The target is bacterial small ribosomal subunit protein uS9, modelled with this sequence: MKYYATGRRKTAIARVWLMPGEGKISINRREAEQYLTRPTNMKFVEQPLVETDTRESYDVWATARGGGLSGQAGAVRLGIARALIRINGEFRAPLKAAGHLSRDPRKKERKKYGRRGARARFQFSKR

The binder is an antibody Fv that starts from these sequences: VH: QVQLVQSGAEVKKPGASVKVSCKASGYSSSKAVLHWVRQAPGQGLEWMGYISLHRGIIKYNEKFRGKATMTSDTSASTAYMELSSLRSDDTAVYYCARLGFLSFNFAYWGQGTTVTVSS VL: DIVMTQSPSTLSASVGDRVTITCKASQDIFSLLAWYQQKPGKAPKLLISDADYLESGVPSRFSGSGSGTEFTLTISSLQPDDFATYFCQQGFVEPPTFGQGTKLEIK

The two are predicted to dock like this:
């Protein structure tokens, strides 16, 4: 069964499908690692699957539009978390506890007061 | 190379059963999710469901629940589909299929197994 | 279930012709549509994923377009090898469903 959900972060919108598979993650028809480039963004996208111990159990196919790659990673992450809950409602508790079901209140708060700027992206590329 | 090889053609009488096999080889074949799709003579394609070899997860199209039973032998990278209480309208080619790497579309197909049900 | 409707059911054309096959979905499927070619006695072959993505090894004379509920497959210059039946398939929700097929006959 394919489980569909959407995710949003800032101006980024993602559509996410999960189905039983081998752990493949595709964003905009590219491997997610290649698309996202930064290891921190890739780790961010993976976290809902890692938190639920399902990283190797589902394939993820996603489209993402708007925002930058970091915003898109957040949108995809939220979509994955929402789709996981549709697969198994017992995933809701660990996902909520780990903060994977909220939009980013600190990012939303930062957006209200302005972004911290290019230093955050530079830090990601320095890893 | 991803490859799916199916068992040979079967001729059965109404009321009998048949078991079709699909052996996966190539990339990640022991973890494959194998789908079944049927095609009656002169007809289009109908998805029947899938089985995950590694996880044992099975999903049936409800249209075929009770008619089809999917099983697997993970050590042999093989899926099976048994059709019970065969009727003449079960005459079809039965395909196994596997999704592509970057899409949710059937990129890999077995050669098909023709099941003919006649008196 | 999402109903996929193809037109025409049968199409006769000559080598070199440009042909177009239409597929309509009973609801919005975004771009989650595939096209398959099937020759007699053979398994279907995936030609196009995601409405417009040409699969590896598929001749460039094949192209796809559309989104939402209406999609087309185009063969820009028909070749003898293109005699086949063509199916569209939605991959948006389970069960994945196929069009009834378009038989392309070469004059």
């Amino acid at each position: 069964m394919k489980y569909y959900a959407t995710g949003r972060r800032k101006t980024a919108i993602a559509r996410v499908w999960l189905m039983p598979g081998e752990g493949k993650i595709s964003i905009n028809r590219r491997e997610a690692e290649q698309y996202l480039t930064r290891p921190t963004n890739m780790k961010f996208v993976e976290q809902p699957l890692v938190e639920t111990d399902t990283r190797e159990s589902y394939d993820v196919w996603a489209t993402a539009r708007g925002g930058g790659l970091s915003g898109q990673a957040g949108a995809v992450r939220l979509g994955i978390a929402r789709a996981l809950i549709r697969i198994n409602g017992e995933f809701r508790a660990p996902l909520k506890a780990a903060g994977h079901l909220s939009r980013d209140p600190r990012k939303k708060e930062r957006k209200k007061y302005g972004r911290r700027g290019a230093r955050a992206r530079f830090q990601f590329s320095k890893r | 190379q991803v490859q799916l090889v199916q068992s040979g053609a079967e001729v059965k009488k109404p009321g009998a059963s048949v078991k079709v096999s699909c052996k996966a080889s190539g990339y990640s074949s022991s973890k494959a999710v194998l789908h079944w799709v049927r095609q009656a003579p002169g007809q289009g394609l109908e998805w029947m469901g899938y089985i995950s070899l590694h996880r044992g997860i099975i999903k049936y199209n409800e249209k075929f629940r009770g008619k089809a039973t999917m099983t697997s032998d993970t050590s042999a990278s093989t899926a099976y589909m048994e059709l019970s209480s065969l009727r003449s309208d079960d005459t079809a080619v039965y395909y196994c299929a596997r999704l592509g790497f970057l899409s949710f579309n059937f990129a890999y197909w077995g050669q098909g197994t023709t099941v003919t049900v006649s008196s | 279930d999402i109903v996929m409707t193809q037109s025409p059911s049968t199409l006769s054309a000559s080598v070199g012709d440009r042909v177009t096959i239409t597929c309509k979905a009973s609801q919005d499927i975004f771009s989650l549509l595939a096209w398959y070619q099937q020759k007699p006695g053979k398994a279907p072959k995936l030609l196009i994923s995601d409405a417009d993505y040409l699969e590896s090894g598929v001749p460039s004379r094949f192209s796809g377009s559309g989104s939402g509920t209406e999609f087309t497959l185009t063969i820009s210059s028909l070749q003898p090898d293109d005699f086949a039946t063509y199916f569209c398939q939605q991959g948006f929700v389970e069960p994945p469903t196929f069009g009834q097929g378009t038989k392309l006959e070469i004059k």

The site spans several strands of the target and their neighbouring loops. The strands carry aromatic and nonpolar residues, including Tyr4, Trp17, Met19, Pro20 and Trp61. The loops are more polar, with Lys2, Lys24, Arg29 and Arg30 supplying positive charge and Glu22, Glu31 and Glu56 negative charge.

Binder residues are marked HC for the heavy chain or LC for the light chain, and are numbered sequentially along each. All structures and outcomes here come from computational prediction of the interface, and none has been confirmed by experiment. Each variant is built on, and compared with, the best design so far, called the reference. The first reference is the starting Fv, which cannot be placed on the target with confidence.

## Variant 1

HC S103D + LC L32N + LC G91D is expected to reduce affinity. The substitutions put carboxylates into CDR-H3 and CDR-L3 and exchange a nonpolar CDR-L1 side chain for an amide. Neither this variant nor the reference has a reliable binding geometry, so contacts cannot explain the decline. The starting Fv remains the reference.

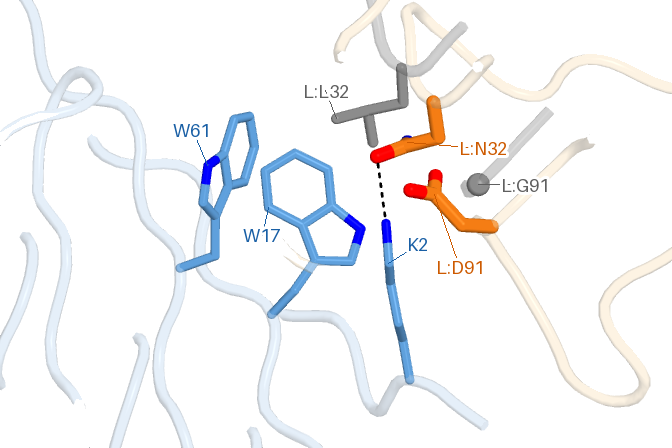
LC L32N and LC G91D are shown with target Lys2, Trp17 and Trp61, with old side chains in gray, new ones in orange and target residues in blue. Only one of the repeated predictions is pictured each time, with dashes for its possible hydrogen bonds; the text counts only contacts that most of the models share.

## Variant 2

The combination HC A32G + HC L99G + HC F101L + LC Y53R is expected to reduce affinity and is set aside. The glycines remove side chains and may loosen their loops, while the other substitutions remove aromatic rings. Lost packing surface is a plausible cause, but the Fv's position is too uncertain to confirm it.

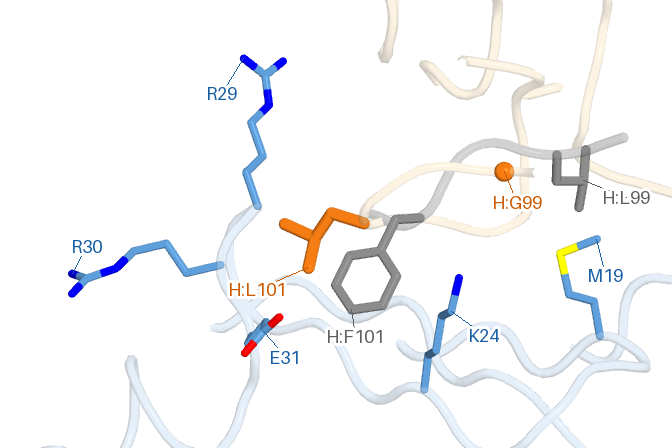
HC F101L and HC L99G appear with target Met19, Lys24, Arg29, Arg30 and Glu31.

## Variant 3

With HC I57F + HC S103D + LC G91D, affinity is expected to fall, and the reference stands. No dependable contacts emerge to account for this. The variant shares both aspartates with variant 1, which hints that the pair suits the starting Fv poorly, although neither is tested alone.

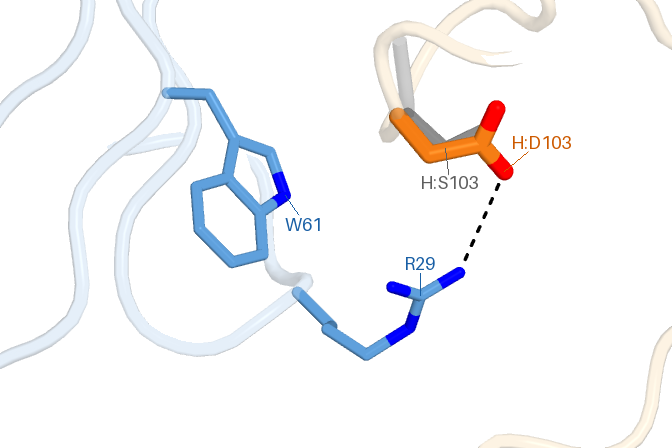
HC S103D is shown with target Arg29 and Trp61.

## Variant 4

The single substitution LC V93E is expected to leave affinity about the same and is not kept. The original valine has no trustworthy placement, and the glutamate only grazes target Lys2. Their charges are complementary, but so marginal a contact probably contributes little.

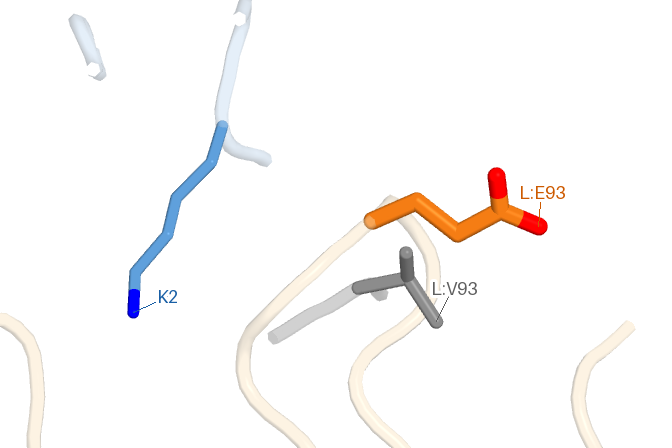
LC V93E is drawn with target Lys2.

## Variant 5

HC Y50R + HC F104I + LC F30R + LC L32V is expected to reduce affinity, leaving the starting Fv as the reference. Aromatic residues give way to arginine or isoleucine, and a leucine is shortened. This trades flat packing surface for positive charge, but without a credible model of either complex the loss cannot be traced to any contact.

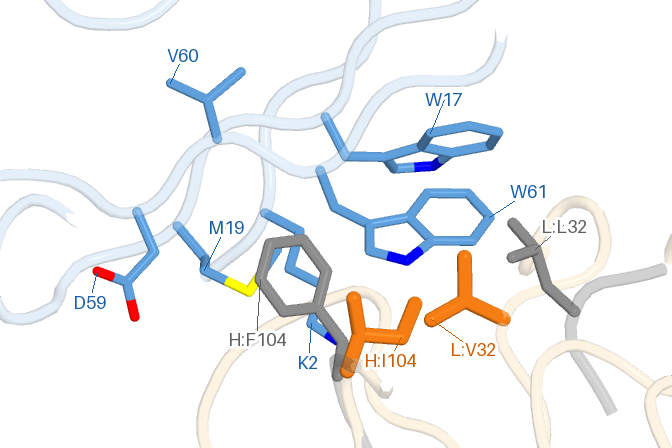
HC F104I and LC L32V are shown with target residues including Lys2, Trp17, Met19 and Trp61.

## Variant 6

LC F30I is expected to enhance affinity, and this variant becomes the reference. Where the starting Fv had no settled orientation, LC Ile30 in CDR-L1 now rests against target Tyr4. The gain belongs to this substitution alone. A compact, branched side chain may fit beside the tyrosine more easily than a phenyl ring while still providing a nonpolar surface.

The rest of the interface can now be read as well. HC Phe104 lies against a target patch that includes Lys2, Trp17, Met19 and Trp61, and HC Arg55 hydrogen-bonds to target Ser57.

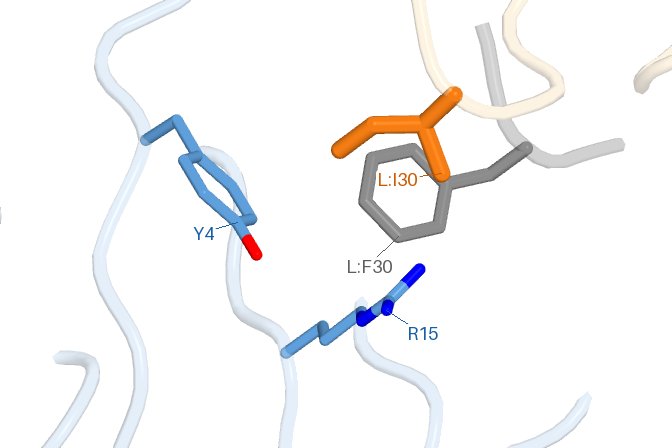
LC F30I appears with target Tyr4 and Arg15.

## Variant 7

HC I57F is expected to have little effect on affinity and is not carried forward. The isoleucine in CDR-H2 makes no persistent contact, whereas the larger phenylalanine reaches target Tyr58. An added aromatic contact therefore need not improve the prediction, perhaps because this one buries little surface.

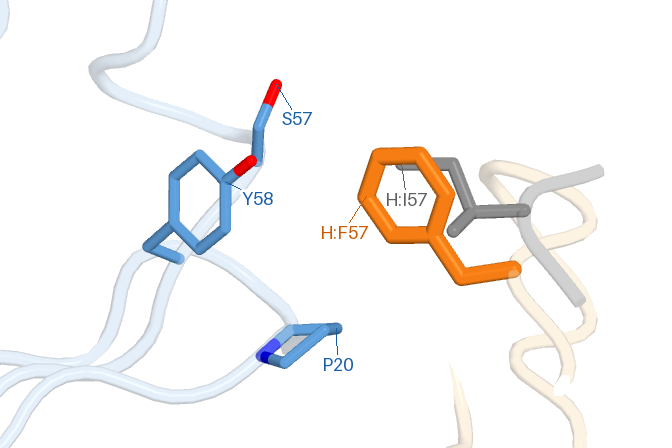
HC I57F is shown with target Pro20, Ser57 and Tyr58.

## Variant 8

For LC L32N + LC G91D + LC V93E, expected affinity is essentially unchanged, so variant 6 remains the reference. LC Leu32 packs against target Trp17, which the asparagine only brushes. LC Asp91 keeps the backbone hydrogen bond that glycine made to target Lys2 but forms no salt bridge. LC Glu93 loses the valine's faint contact with target Met1. The new polar groups appear to be tolerated here without finding useful partners.

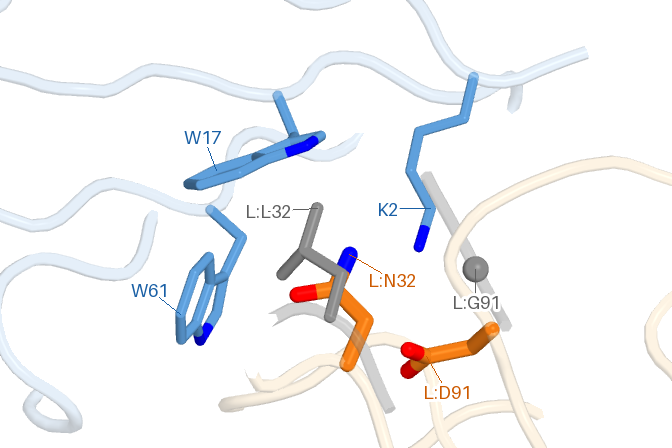
LC L32N and LC G91D are drawn with target Lys2, Trp17 and Trp61.

## Variant 9

HC R55G + HC I57F + HC F104W + LC L32N is expected to reduce affinity and is discarded. The Fv can no longer be positioned reliably. Glycine cannot reproduce the reach of HC Arg55 to target Ser57, and tryptophan may be too bulky for the patch that HC Phe104 occupies. These are the likelier causes, since the other substitutions appeared in the neutral variants 7 and 8, but their effects are not separated.

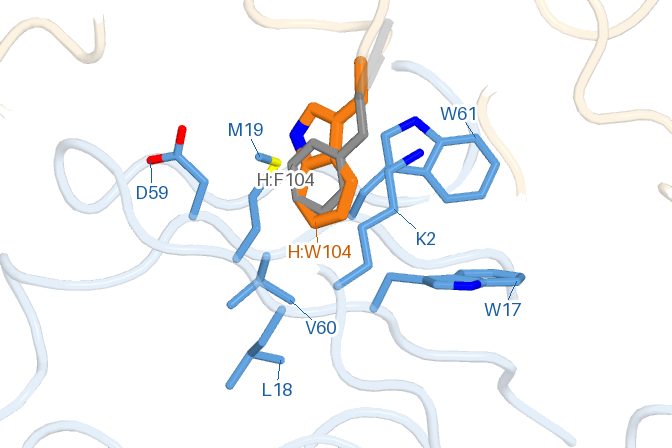
HC F104W is shown with target residues including Lys2, Trp17, Met19 and Trp61.

## Variant 10

Together, HC R55Y + LC Y53E + LC F92D + LC E94Y are expected to reduce affinity sharply, and none is kept. In the reference, HC Arg55 bonds to target Ser57, LC Tyr53 lies against target Arg29, and LC Phe92 skims target Lys2 and Tyr4. LC Glu94 packs against target Met1 and hydrogen-bonds to its backbone. The variant has no well-defined binding mode, possibly because charge and shape change at so many points of contact at once.

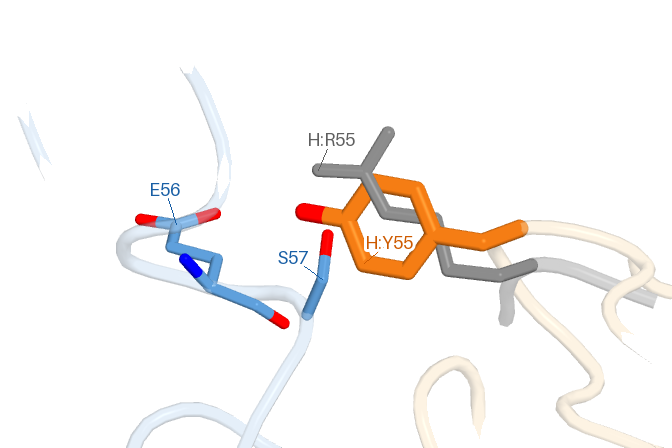
HC R55Y appears with target Glu56 and Ser57.

## Variant 11

HC Y50T + HC F106Y + LC D50P is expected to enhance affinity, and all three substitutions join LC F30I in the reference. LC Asp50 formed a salt bridge with target Arg29 and touched target Trp61. Proline gives up the bridge and packs against both residues, suggesting that a rigid, nonpolar ring suits this spot beside the indole better than a carboxylate does.

HC Thr50 loses the tyrosine's packing against target Pro20 and only just reaches target Met1, while HC position 106 makes no lasting contact before or after. Elsewhere, HC Lys59 gains contact with target Met1, and HC Phe101 with target Ile25 and Ser26. The proline offers the most direct explanation, but the gain belongs to the set.

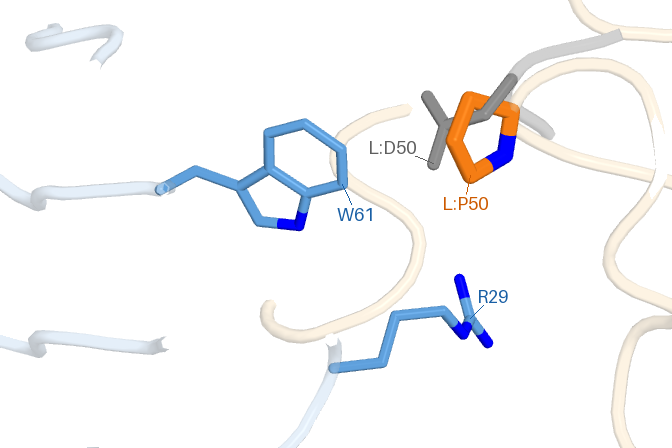
LC D50P is shown with target Arg29 and Trp61.

## Variant 12

The combination HC K31R + HC I57F + LC L32N + LC G91D is expected to enhance affinity and becomes the reference. HC Lys31 simply lay against target Glu22. Arginine, whose guanidinium group can donate hydrogen bonds in several directions, bonds to that residue's backbone and forms a salt bridge with target Glu56. HC Phe57 covers target Pro20, where the isoleucine made no stable contact.

LC Asn32 replaces the leucine's packing against target Trp17 and Trp61 with a hydrogen bond to Trp17. LC Asp91 pairs backbone to backbone with target Lys2, and adds packing and a salt bridge to it. Nearby contacts adjust: HC Gly100 gains a backbone hydrogen bond to target Lys24, while HC Phe101 leaves target Ile25 and Ser26.

Only HC K31R is new to the series, but it cannot take sole credit, because the other substitutions make different contacts here than in variants 7 and 8. Their value may depend on their surroundings. HC Phe57, for example, takes up the proline that HC Tyr50 once touched.

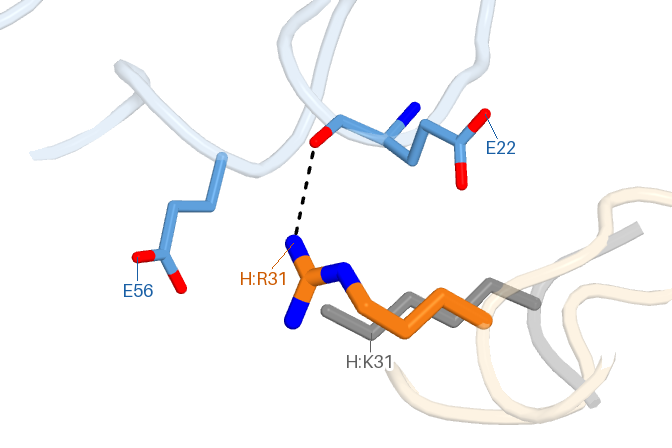
HC K31R is drawn with target Glu22 and Glu56.

## Variant 13

With HC R55I + HC F104W + LC S31D + LC N32D, a large reduction in affinity is expected, and the reference stands. HC Ile55 touches target Ser57 but loses the arginine's hydrogen bond. LC Asp32 trades the bond to target Trp17 for a salt bridge with target Lys2, and LC Asp31 loses the serine's slight contact with target Arg15.

HC Trp104 keeps the phenylalanine's partners, yet the Fv shifts. Some packing is gained, while the bond from HC Gly100 to target Lys24 and contacts with target Gly21 and Glu31 are lost. The larger ring may displace the loop, and the clustered LC aspartates may repel one another. The new salt bridge is not enough to compensate.

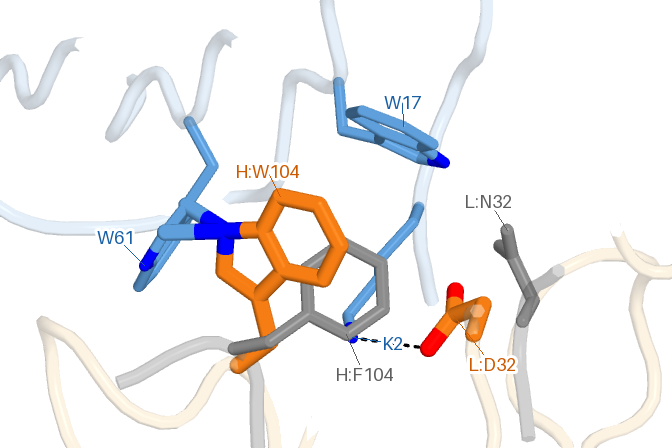
HC F104W and LC N32D appear with target Lys2, Trp17 and Trp61.

## Variant 14

HC S28T + HC R55G + LC S31D + LC P50D is expected to reduce affinity greatly and is not retained. HC Thr28 preserves the hydrogen bond to target Glu22, and LC Asp31, like the serine, scarcely reaches target Arg15. HC Gly55 loses target Ser57 altogether. LC Asp50 restores the salt bridge to target Arg29 but lacks the proline's packing against target Trp61.

Unchanged residues are affected too. Despite some new CDR-H3 contacts, HC Phe104 and LC Asn32 lose their hydrogen bonds to target Lys2 and Trp17, respectively, and LC Ile30 leaves target Tyr4. The decline probably reflects this wider loosening as well as the local losses.

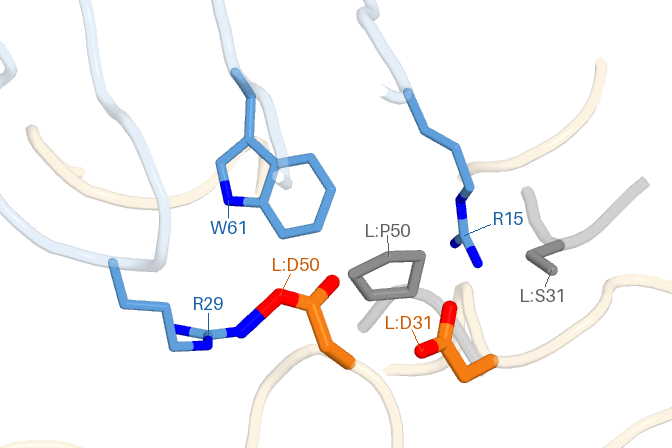
LC P50D and LC S31D are shown with target Arg15, Arg29 and Trp61.

## Variant 15

HC T50Y + HC S103D + LC P95V is expected to leave affinity much as it is, and the reference is unchanged. Unlike the threonine, which by now has no regular partner, HC Tyr50 packs against target Met1 and Pro20. HC position 103 still only grazes target Trp61, and LC position 95 stays out of contact. Around target Arg29, a salt bridge from LC Glu55 appears as the backbone hydrogen bond from LC Leu54 disappears, so gains and losses may cancel. The tolerated return of tyrosine also suggests that HC Thr50 is not essential.

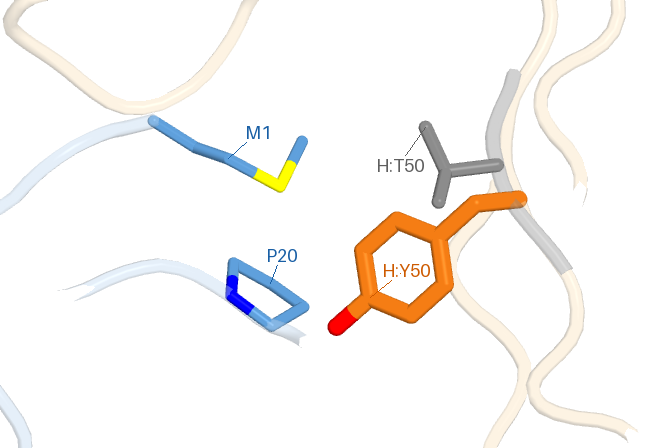
HC T50Y is drawn with target Met1 and Pro20.

## The resulting design

Variant 12 is the best design overall, carrying HC K31R + Y50T + I57F + F106Y and LC F30I + L32N + D50P + G91D. It is expected to have much higher affinity than the starting Fv, although its interface is predicted with only moderate confidence.

Its sequences are: VH: QVQLVQSGAEVKKPGASVKVSCKASGYSSSRAVLHWVRQAPGQGLEWMGTISLHRGFIKYNEKFRGKATMTSDTSASTAYMELSSLRSDDTAVYYCARLGFLSFNYAYWGQGTTVTVSS VL: DIVMTQSPSTLSASVGDRVTITCKASQDIISNLAWYQQKPGKAPKLLISPADYLESGVPSRFSGSGSGTEFTLTISSLQPDDFATYFCQQDFVEPPTFGQGTKLEIK

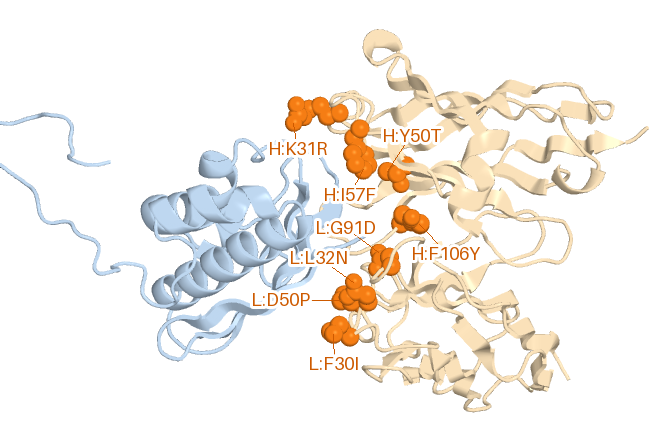
The whole final complex is shown with the target in pale blue, the binder in pale orange and side chains that differ from the start as orange spheres.

## What the predictions favor

Against the target's strands, the predictions favor nonpolar side chains of well-matched size. HC Phe104 covers target Trp17 and Trp61 along with nearby Lys2, and LC Pro50 and LC Tyr53 also meet Trp61. HC Leu99 and HC Phe57 lie against target Met19 and Pro20, respectively. Beside target Tyr4, isoleucine is preferred to phenylalanine at LC position 30, the only gain isolated to a single substitution.

Around this patch, they favor polar groups with specific partners. HC Arg31 reaches target Glu22 and Glu56, HC Ser28 and HC Arg98 also engage Glu22, and HC Arg55 bonds to target Ser57. A neutral amide at LC position 32 serves target Trp17, and a carboxylate at LC position 91 serves target Lys2, though this pair accompanies a gain only alongside other changes. Backbone hydrogen bonds from CDR-H3 to target Lys2, Lys24 and Trp61 support the arrangement.

The predictions argue against replacing HC Arg55 or HC Phe104, since every variant that does so has lower expected affinity, and against introducing aspartate at LC positions 31, 32 or 50. These cautions all rest on combined substitutions. Acidic residues are not favored simply because the target offers lysines and arginines: new salt bridges accompany a predicted gain here only when the surrounding packing and hydrogen bonds largely survive.